# Mutational analysis of a minibinder against a DUF6966 domain-containing protein

The target was a DUF6966 domain-containing protein from Pseudomonadota.

Target sequence: MGPKTAELIDVLEELAILLESDGDNHWSRWMRKAKTLLQASDYSGITYLRSAYGGMGSFNDLVLGQSSEGGVFFWKPGYKELNDRLDGLRNKAAQLGAQIQRSQAE

Starting minibinder sequence: DEDELSEEEEEELARRLERLFQRIKDNPAALNVLAELFEDFGVDVSDVDFTNYDDVLKAFKRMSRKDQRKFIRYLEAFLRARRR

Modelled complex:
Amino acid sequence: MGPKTAELIDVLEELAILLESDGDNHWSRWMRKAKTLLQASDYSGITYLRSAYGGMGSFNDLVLGQSSEGGVFFWKPGYKELNDRLDGLRNKAAQLGAQIQRSQAE
Amino acid sequence: DEDELSEEEEEELARRLERLFQRIKDNPAALNVLAELFEDFGVDVSDVDFTNYDDVLKAFKRMSRKDQRKFIRYLEAFLRARRR
């Protein structure tokens, strides 16, 4: 396992925990599946991860911290910081995934 | 560098704000979200007429460009979540 893959596994774990903390189980399961594949040295995990980043309504469009209780919308306290963390982790995962994919194509 | 790109980006952000405003201007619940977003970004809206886009734009321009980008992204996400 190369150092970029090991780093990506750590980033995916942090990303999954963040997503779960706001109740987004759909994208958390996606990240955990990609992580599990990479832990098993199955680099189809890179293709699977990267498929989250395309199209309308994709992972790239995700904003956390929204709440709608009883039909009343509000932003959860700390939502700006939550989304800053999401942005950082999401971007780092994308960068590492692209780098690993390029190194596999050589 | 940043100042030059700032003017072009600032105009683009203002156009996005106007399009979003047209979608929410007749919805009191959405206008409350808009007001709450301004307050969360540290903008005092006590003097803002939310039926008047020029007042809304002036309030928006009080924010840094970084905060303007986030504000627009969050308002767009709110509208996507409502689907109406």

All structures and binding effects described here were computed, and none was measured.

## 1. Mutant E18->R/R82->M

Binder residues E18, in helix 1, and R82, in helix 4, had no persistent contact with the target. Replacing both left predicted binding essentially unchanged, and the starting design remained the current lead. Neither new side chain engaged the target. Elsewhere, binder L37 came to rest against target Y79 and binder A81 against target F73, with no evident net benefit.

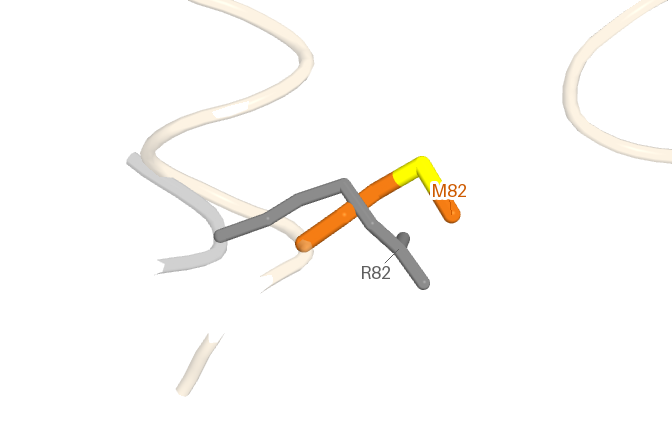
Binder mutation R82->M, with the old side chain in gray and the new one in orange; target residues, blue in these close-ups, are too distant to be drawn here. Dashes in these pictures mark polar contacts in a single prediction; the discussion ignores those that don't recur across predictions.

## 2. Mutant F41->M/Y74->K

Binder F41, in helix 2, lay against target K80, while binder Y74, in helix 4, nestled among target V63, W75, Y79 and N83. The double mutation was predicted to impair binding and was discarded. The mutant could not be placed reliably on the target, so its contacts were unknown. Putting a charged lysine into the largely nonpolar site around position 74 was plausibly costly, although removing the ring at position 41 may also have mattered.

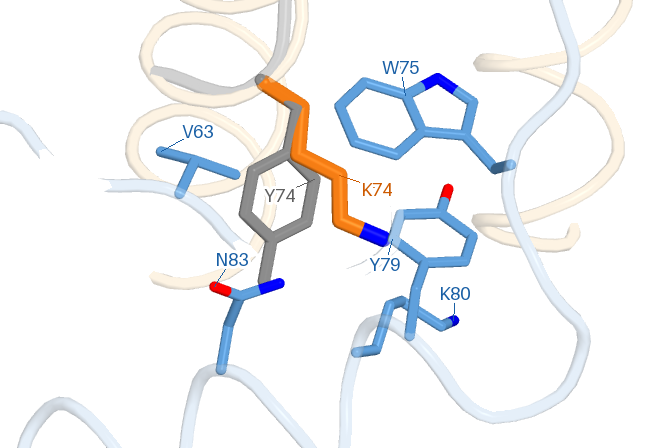
Binder mutation Y74->K, overlaid on the earlier design's pose, with target V63, W75, Y79, K80 and N83.

## 3. Mutant F41->M/R80->K

The phenylalanine that met target K80 was again replaced, this time together with binder R80, a helix 4 residue that only grazed target D61. The result was a predicted loss, and the current lead was retained. Once more, no dependable binding arrangement emerged. Because R80->K preserved the charge of a marginal residue, F41->M was the likelier cause. A flat ring may support the aliphatic part of target K80 better than a flexible methionine does.

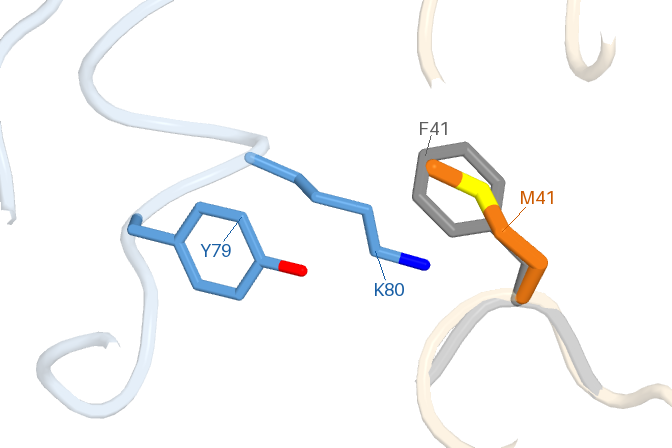
Binder mutation F41->M, overlaid on the earlier design's pose, with target Y79 and K80.

## 4. Mutant L37->V/Y74->W

Both original binder residues touched target W75: L37 from helix 2, and Y74 from helix 4, where it also met target V63, Y79 and N83. Binding was predicted to weaken, so neither mutation was kept. The mutant's position on the target was too uncertain to assign contacts. Valine is shorter than leucine and less favorable in a helix, while tryptophan may have been too bulky for the space that held tyrosine. Either could explain the loss.

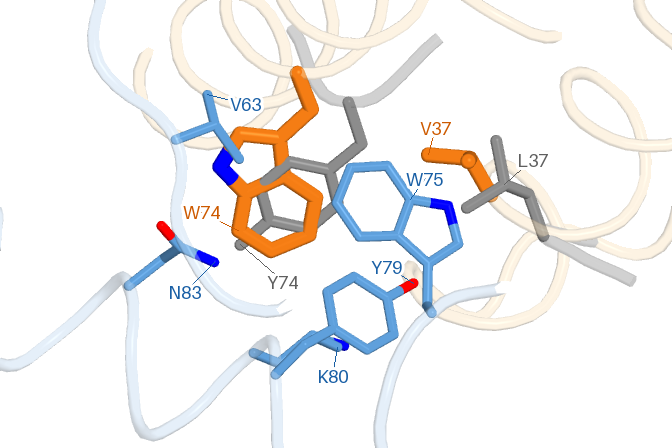
Binder mutations Y74->W and L37->V, with target V63, W75, Y79, K80 and N83.

## 5. Mutant V33->A/F41->D

These mutations altered binder helix 2, where V33 leaned on target F73 and F41 on target K80. Together they were predicted to impair binding, and the starting design stayed in place. No well-defined complex was obtained. An aspartate could in principle pair with target K80, but both mutations removed nonpolar surface, which probably outweighed any such attraction. Their separate effects were not resolved.

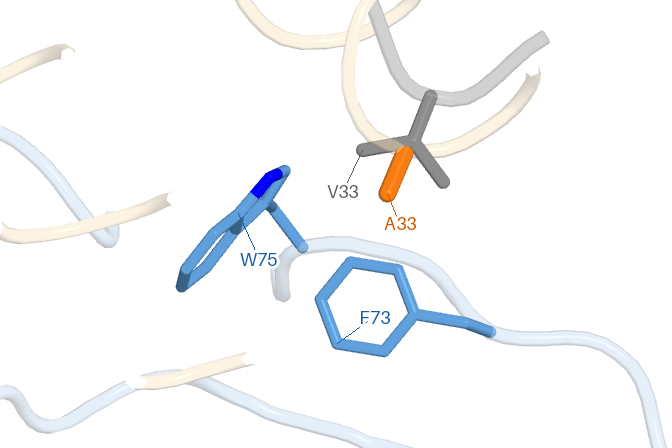
Binder mutation V33->A, with target F73 and W75.

## 6. Mutant L37->M/R83->S

Binder L37 rested against target W75, whereas R83, near the end of helix 4, had no lasting target partner. This pair gave a predicted gain and became the current lead. M37 preserved the contact with target W75, and S83 remained outside the interface. Methionine is longer and more adaptable than valine or leucine, and its sulfur interacts well with aromatic rings, so it may have fitted the tryptophan better. A contribution from R83->S could not be excluded.

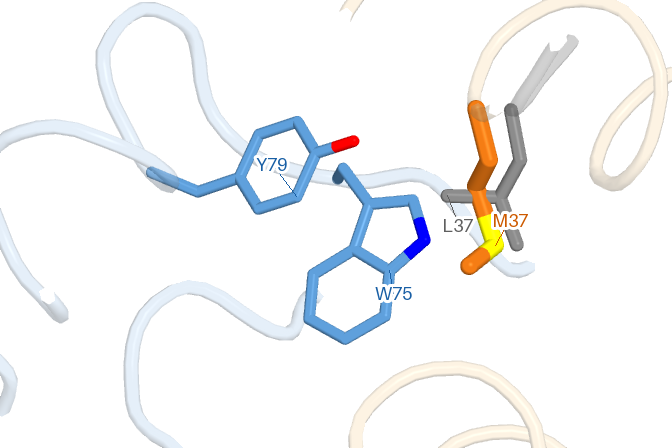
Binder mutation L37->M, with target W75 and Y79.

## 7. Mutant Y74->N/F78->W

In binder helix 4, Y74 occupied the site formed by target V63, W75, Y79 and N83, and F78, one turn along, touched target F73. A predicted loss followed their replacement, leaving the current lead as it was. The modelling did not settle on a trustworthy orientation. Asparagine probably offered too little nonpolar surface at position 74, and tryptophan may have crowded the target loop beside position 78.

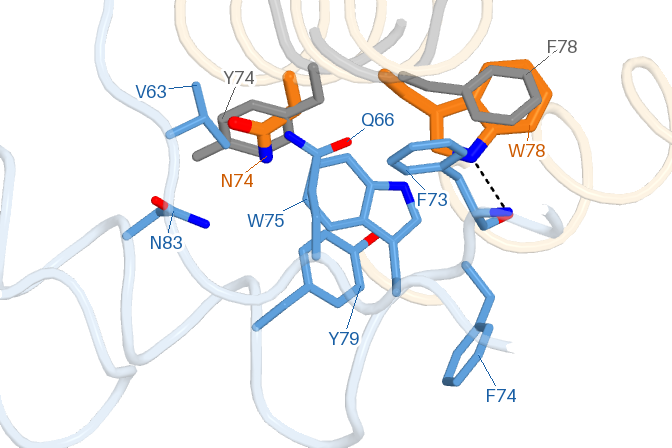
Binder mutations Y74->N and F78->W, with target V63, Q66, F73, F74, W75, Y79 and N83.

## 8. Mutant R82->M

Binder R82, which still lacked a stable target contact, was now mutated alone. The mutation was predicted to improve binding and was incorporated into the current lead. M82 formed no persistent contact either, so the contacts did not explain the gain. The same mutation had been neutral in mutant 1, suggesting that its effect was either masked there by E18->R or dependent on the L37->M/R83->S background.

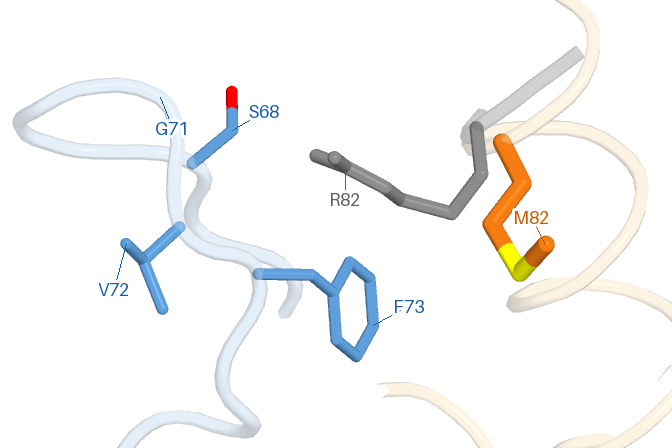
Binder mutation R82->M, with target S68, G71, V72 and F73.

## 9. Mutant E36->Q/F78->Q

Binder E36, in helix 2, did not consistently reach the target, while F78 lay against target F73. Predicted binding was about the same after both became glutamine, and the mutations were not carried forward. Q36 stayed out of contact, and Q78 still touched target F73. That a polar side chain could stand in for phenylalanine suggested that position 78 did not need an aromatic ring.

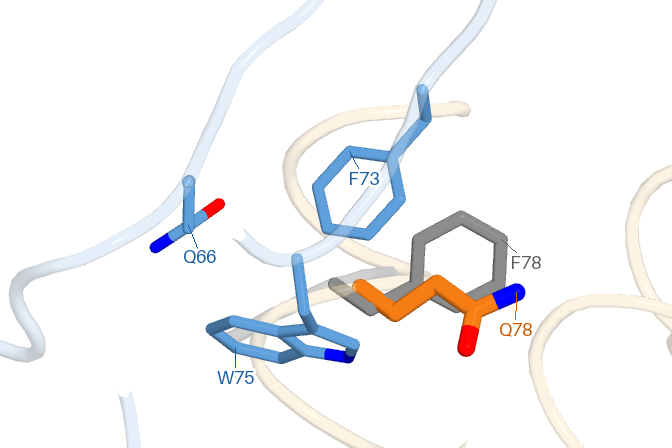
Binder mutation F78->Q, with target Q66, F73 and W75.

## 10. Mutant A29->E/F78->A

Binder A29, in helix 2, had no regular target contact, and F78 again started beside target F73. This combination produced a large predicted gain and took over as the current lead. E29 lay against target V72 and hydrogen-bonded to the backbone of target F73, while A78 touched both target F73 and W75. In addition, binder R73 formed a hydrogen bond to the backbone of target L62, and binder M82 reached target F73.

A small residue at position 78 may have let helix 4 sit closer to the target loop. This would fit the loss with tryptophan and the neutral result with glutamine. However, the new contacts of E29 offered another explanation, and neither mutation was tested alone.

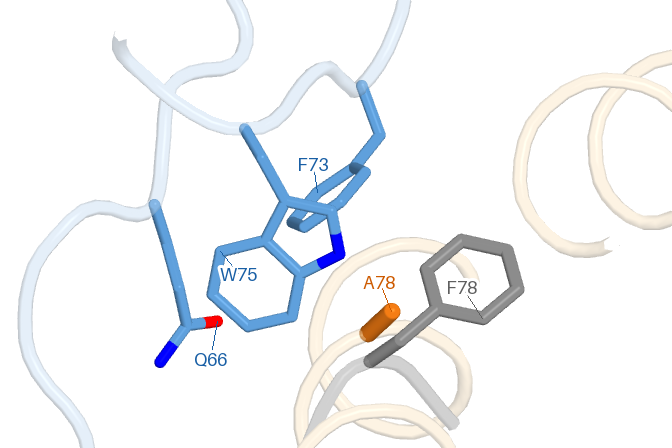
Binder mutation F78->A, with target Q66, F73 and W75.

## 11. Mutant E36->A/M82->F

Binder E36 remained without a firm target contact, whereas M82 now bordered target F73. Mutating the two was predicted to impair binding, and both mutations were dropped. A36 made no contact and F82 still touched target F73, so the contacts gave no clear reason for the loss. A rigid ring may have fitted less comfortably than methionine, although removal of the glutamate could also have contributed.

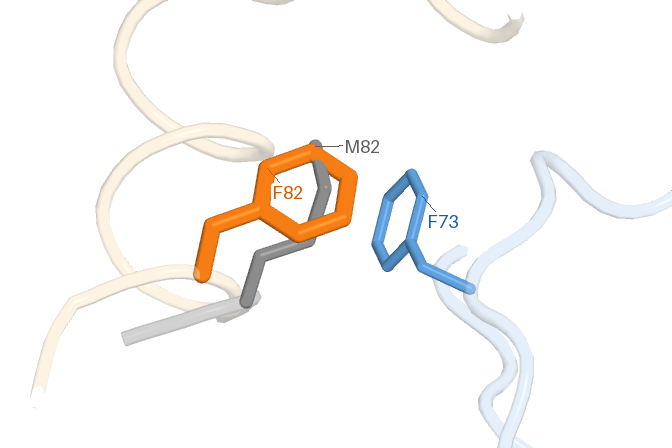
Binder mutation M82->F, with target F73.

## 12. Mutant K70->S/Y74->L

In helix 4, binder K70 formed a salt bridge with target D84, and Y74 contacted target V63, W75, Y79 and N83. The mutant was predicted to improve binding and replaced the current lead. S70 merely brushed target D84, but L74 retained all the tyrosine's partners. Binder D67 gained a salt bridge with target K80, despite also approaching the like-charged target D84, and binder A77 gained a backbone hydrogen bond with target Q66. Meanwhile, binder E29 lost its contacts with target V72 and F73, and binder D40 lost its backbone hydrogen bond with target K80.

These shifts suggested that the binder had reseated itself. Leucine is compact and nonpolar, and may have suited position 74 where lysine, asparagine and tryptophan apparently did not. Its effect could not be separated from that of K70->S.

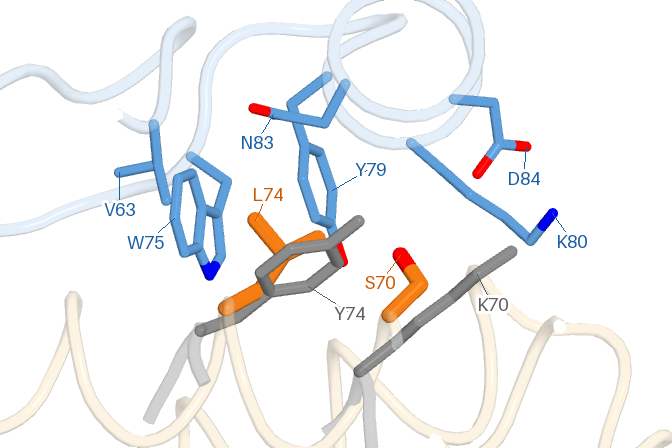
Binder mutations Y74->L and K70->S, with target V63, W75, Y79, K80, N83 and D84.

## 13. Mutant Q22->E

Binder Q22 lay in helix 1 and did not engage the target. Its replacement made no appreciable difference to predicted binding and was not adopted. E22 was likewise out of contact, so the added negative charge probably had little to act on.

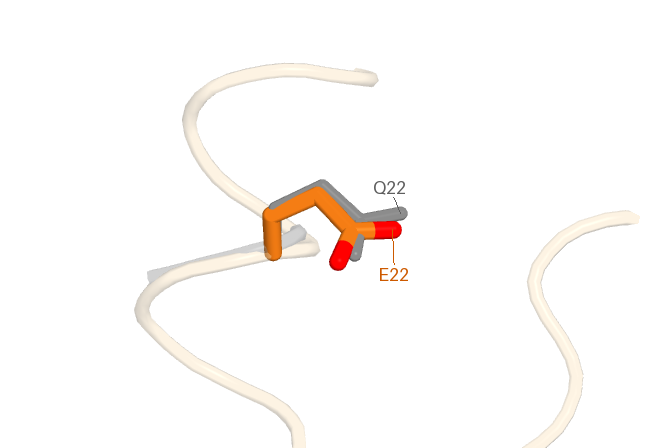
Binder mutation Q22->E, with no target residue near enough to be drawn.

## 14. Mutant E36->N

In the current lead, binder E36 made only glancing contact with target Y79. With asparagine in its place, there was neither a clear predicted gain nor a loss, and the glutamate was kept. N36 no longer reached the target, implying that the marginal contact had contributed little. Mutant 9 had similarly tolerated an uncharged residue here.

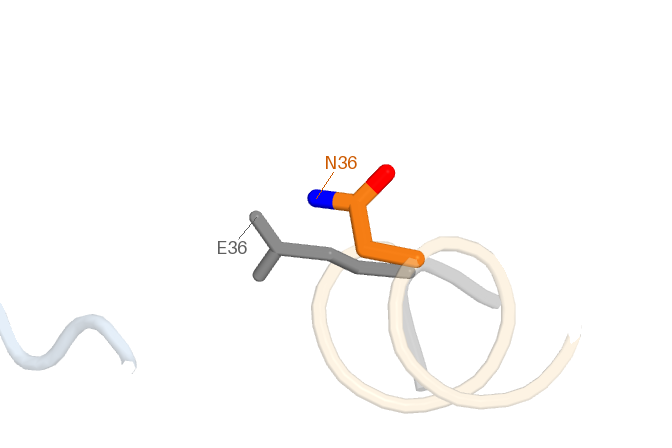
Binder mutation E36->N, with no target residue within drawing range.

## 15. Mutant E7->P/R80->K

Binder E7, in helix 1, was clear of the interface, and R80 skimmed target D61. Predicted binding held roughly level, so the current lead was unchanged. Neither P7 nor K80 of the binder made a sustained target contact. Proline is often accommodated near the start of a helix, which may explain its tolerance. The result also supported F41->M as the cause of the loss in mutant 3, although the backgrounds differed.

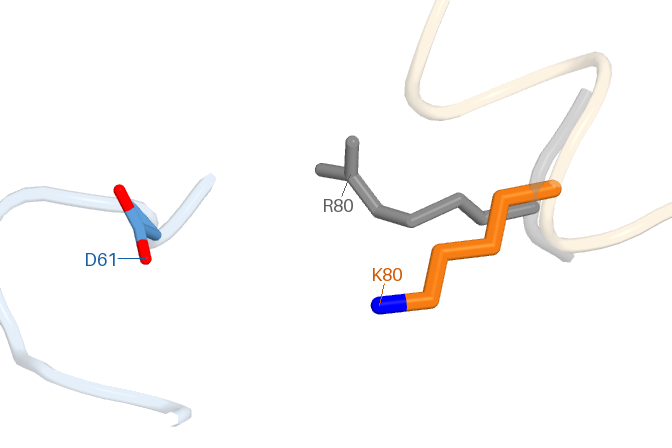
Binder mutation R80->K, with target D61.

## 16. Mutant D3->N/R73->K

Binder D3, at the start of helix 1, had no target partner. Binder R73, in helix 4, by now hydrogen-bonded to the backbone of target N60, touched target V63 and lay near the like-charged target R90. The pair had little predicted effect on binding and was not retained. N3 stayed out of contact, while binder K73 reproduced the arginine's interactions and also touched target D61. Either long, basic side chain appeared able to serve here, and neither relieved the potential repulsion from target R90.

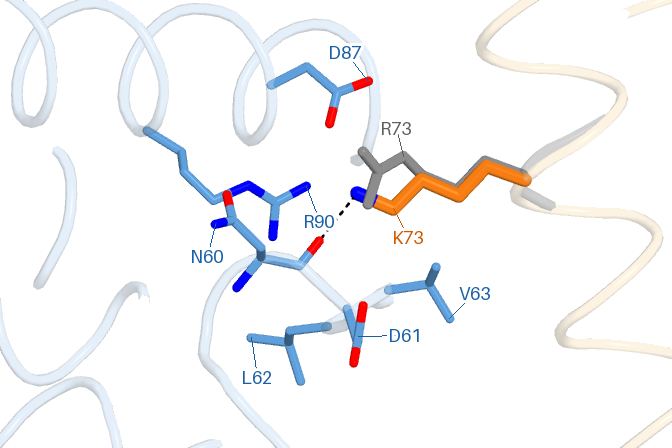
Binder mutation R73->K, with target N60, D61, L62, V63, D87 and R90.

## Final design and requirements of the target

The best design was mutant 12, which carried A29->E/L37->M/K70->S/Y74->L/F78->A/R82->M/R83->S. It showed a large predicted gain over the starting design, and its interface was modelled with confidence.

Final minibinder sequence: DEDELSEEEEEELARRLERLFQRIKDNPEALNVLAEMFEDFGVDVSDVDFTNYDDVLKAFKRMSRKDQRSFIRLLEAALRAMSR

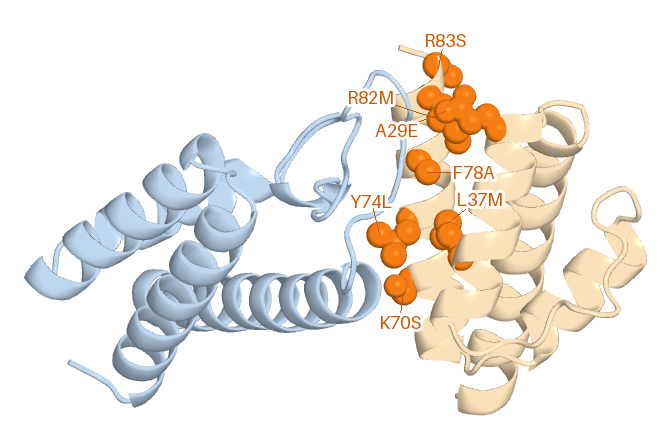
The final complex, with the target in pale blue, the binder in pale orange and side chains that differ from the starting design as orange spheres.

The predictions favored a close, mainly nonpolar fit of binder helices 2 and 4 against the target loop residues V63, F73 and W75. At binder position 74, they favored a medium-sized aliphatic residue, leucine, which also reached target Y79 and N83. Binder M37 supplied a flexible side chain against target W75, while binder V33, A81 and M82 surrounded target F73. Small residues suited the intervening stretch of helix 4, with binder A77 against target V63 and A78 against target F73 and W75. Binder F41 was best left aromatic beside target K80.

Around this core, the favored design placed acidic binder residues at position 40, hydrogen-bonded to target Y79, and position 67, paired with target K80. Arginine or lysine at binder position 73 reached the backbone of target N60. The original salt bridge to target D84 appeared dispensable, and the tested helix 1 positions had little predicted influence.

The predictions disfavored mutants with lysine, asparagine or tryptophan at binder position 74, large rings at 78 or 82 (tryptophan and phenylalanine, respectively), shortened side chains at 33 or 37, or loss of the ring at 41. Because each of these came in a double mutant, the individual assignments remained inferences.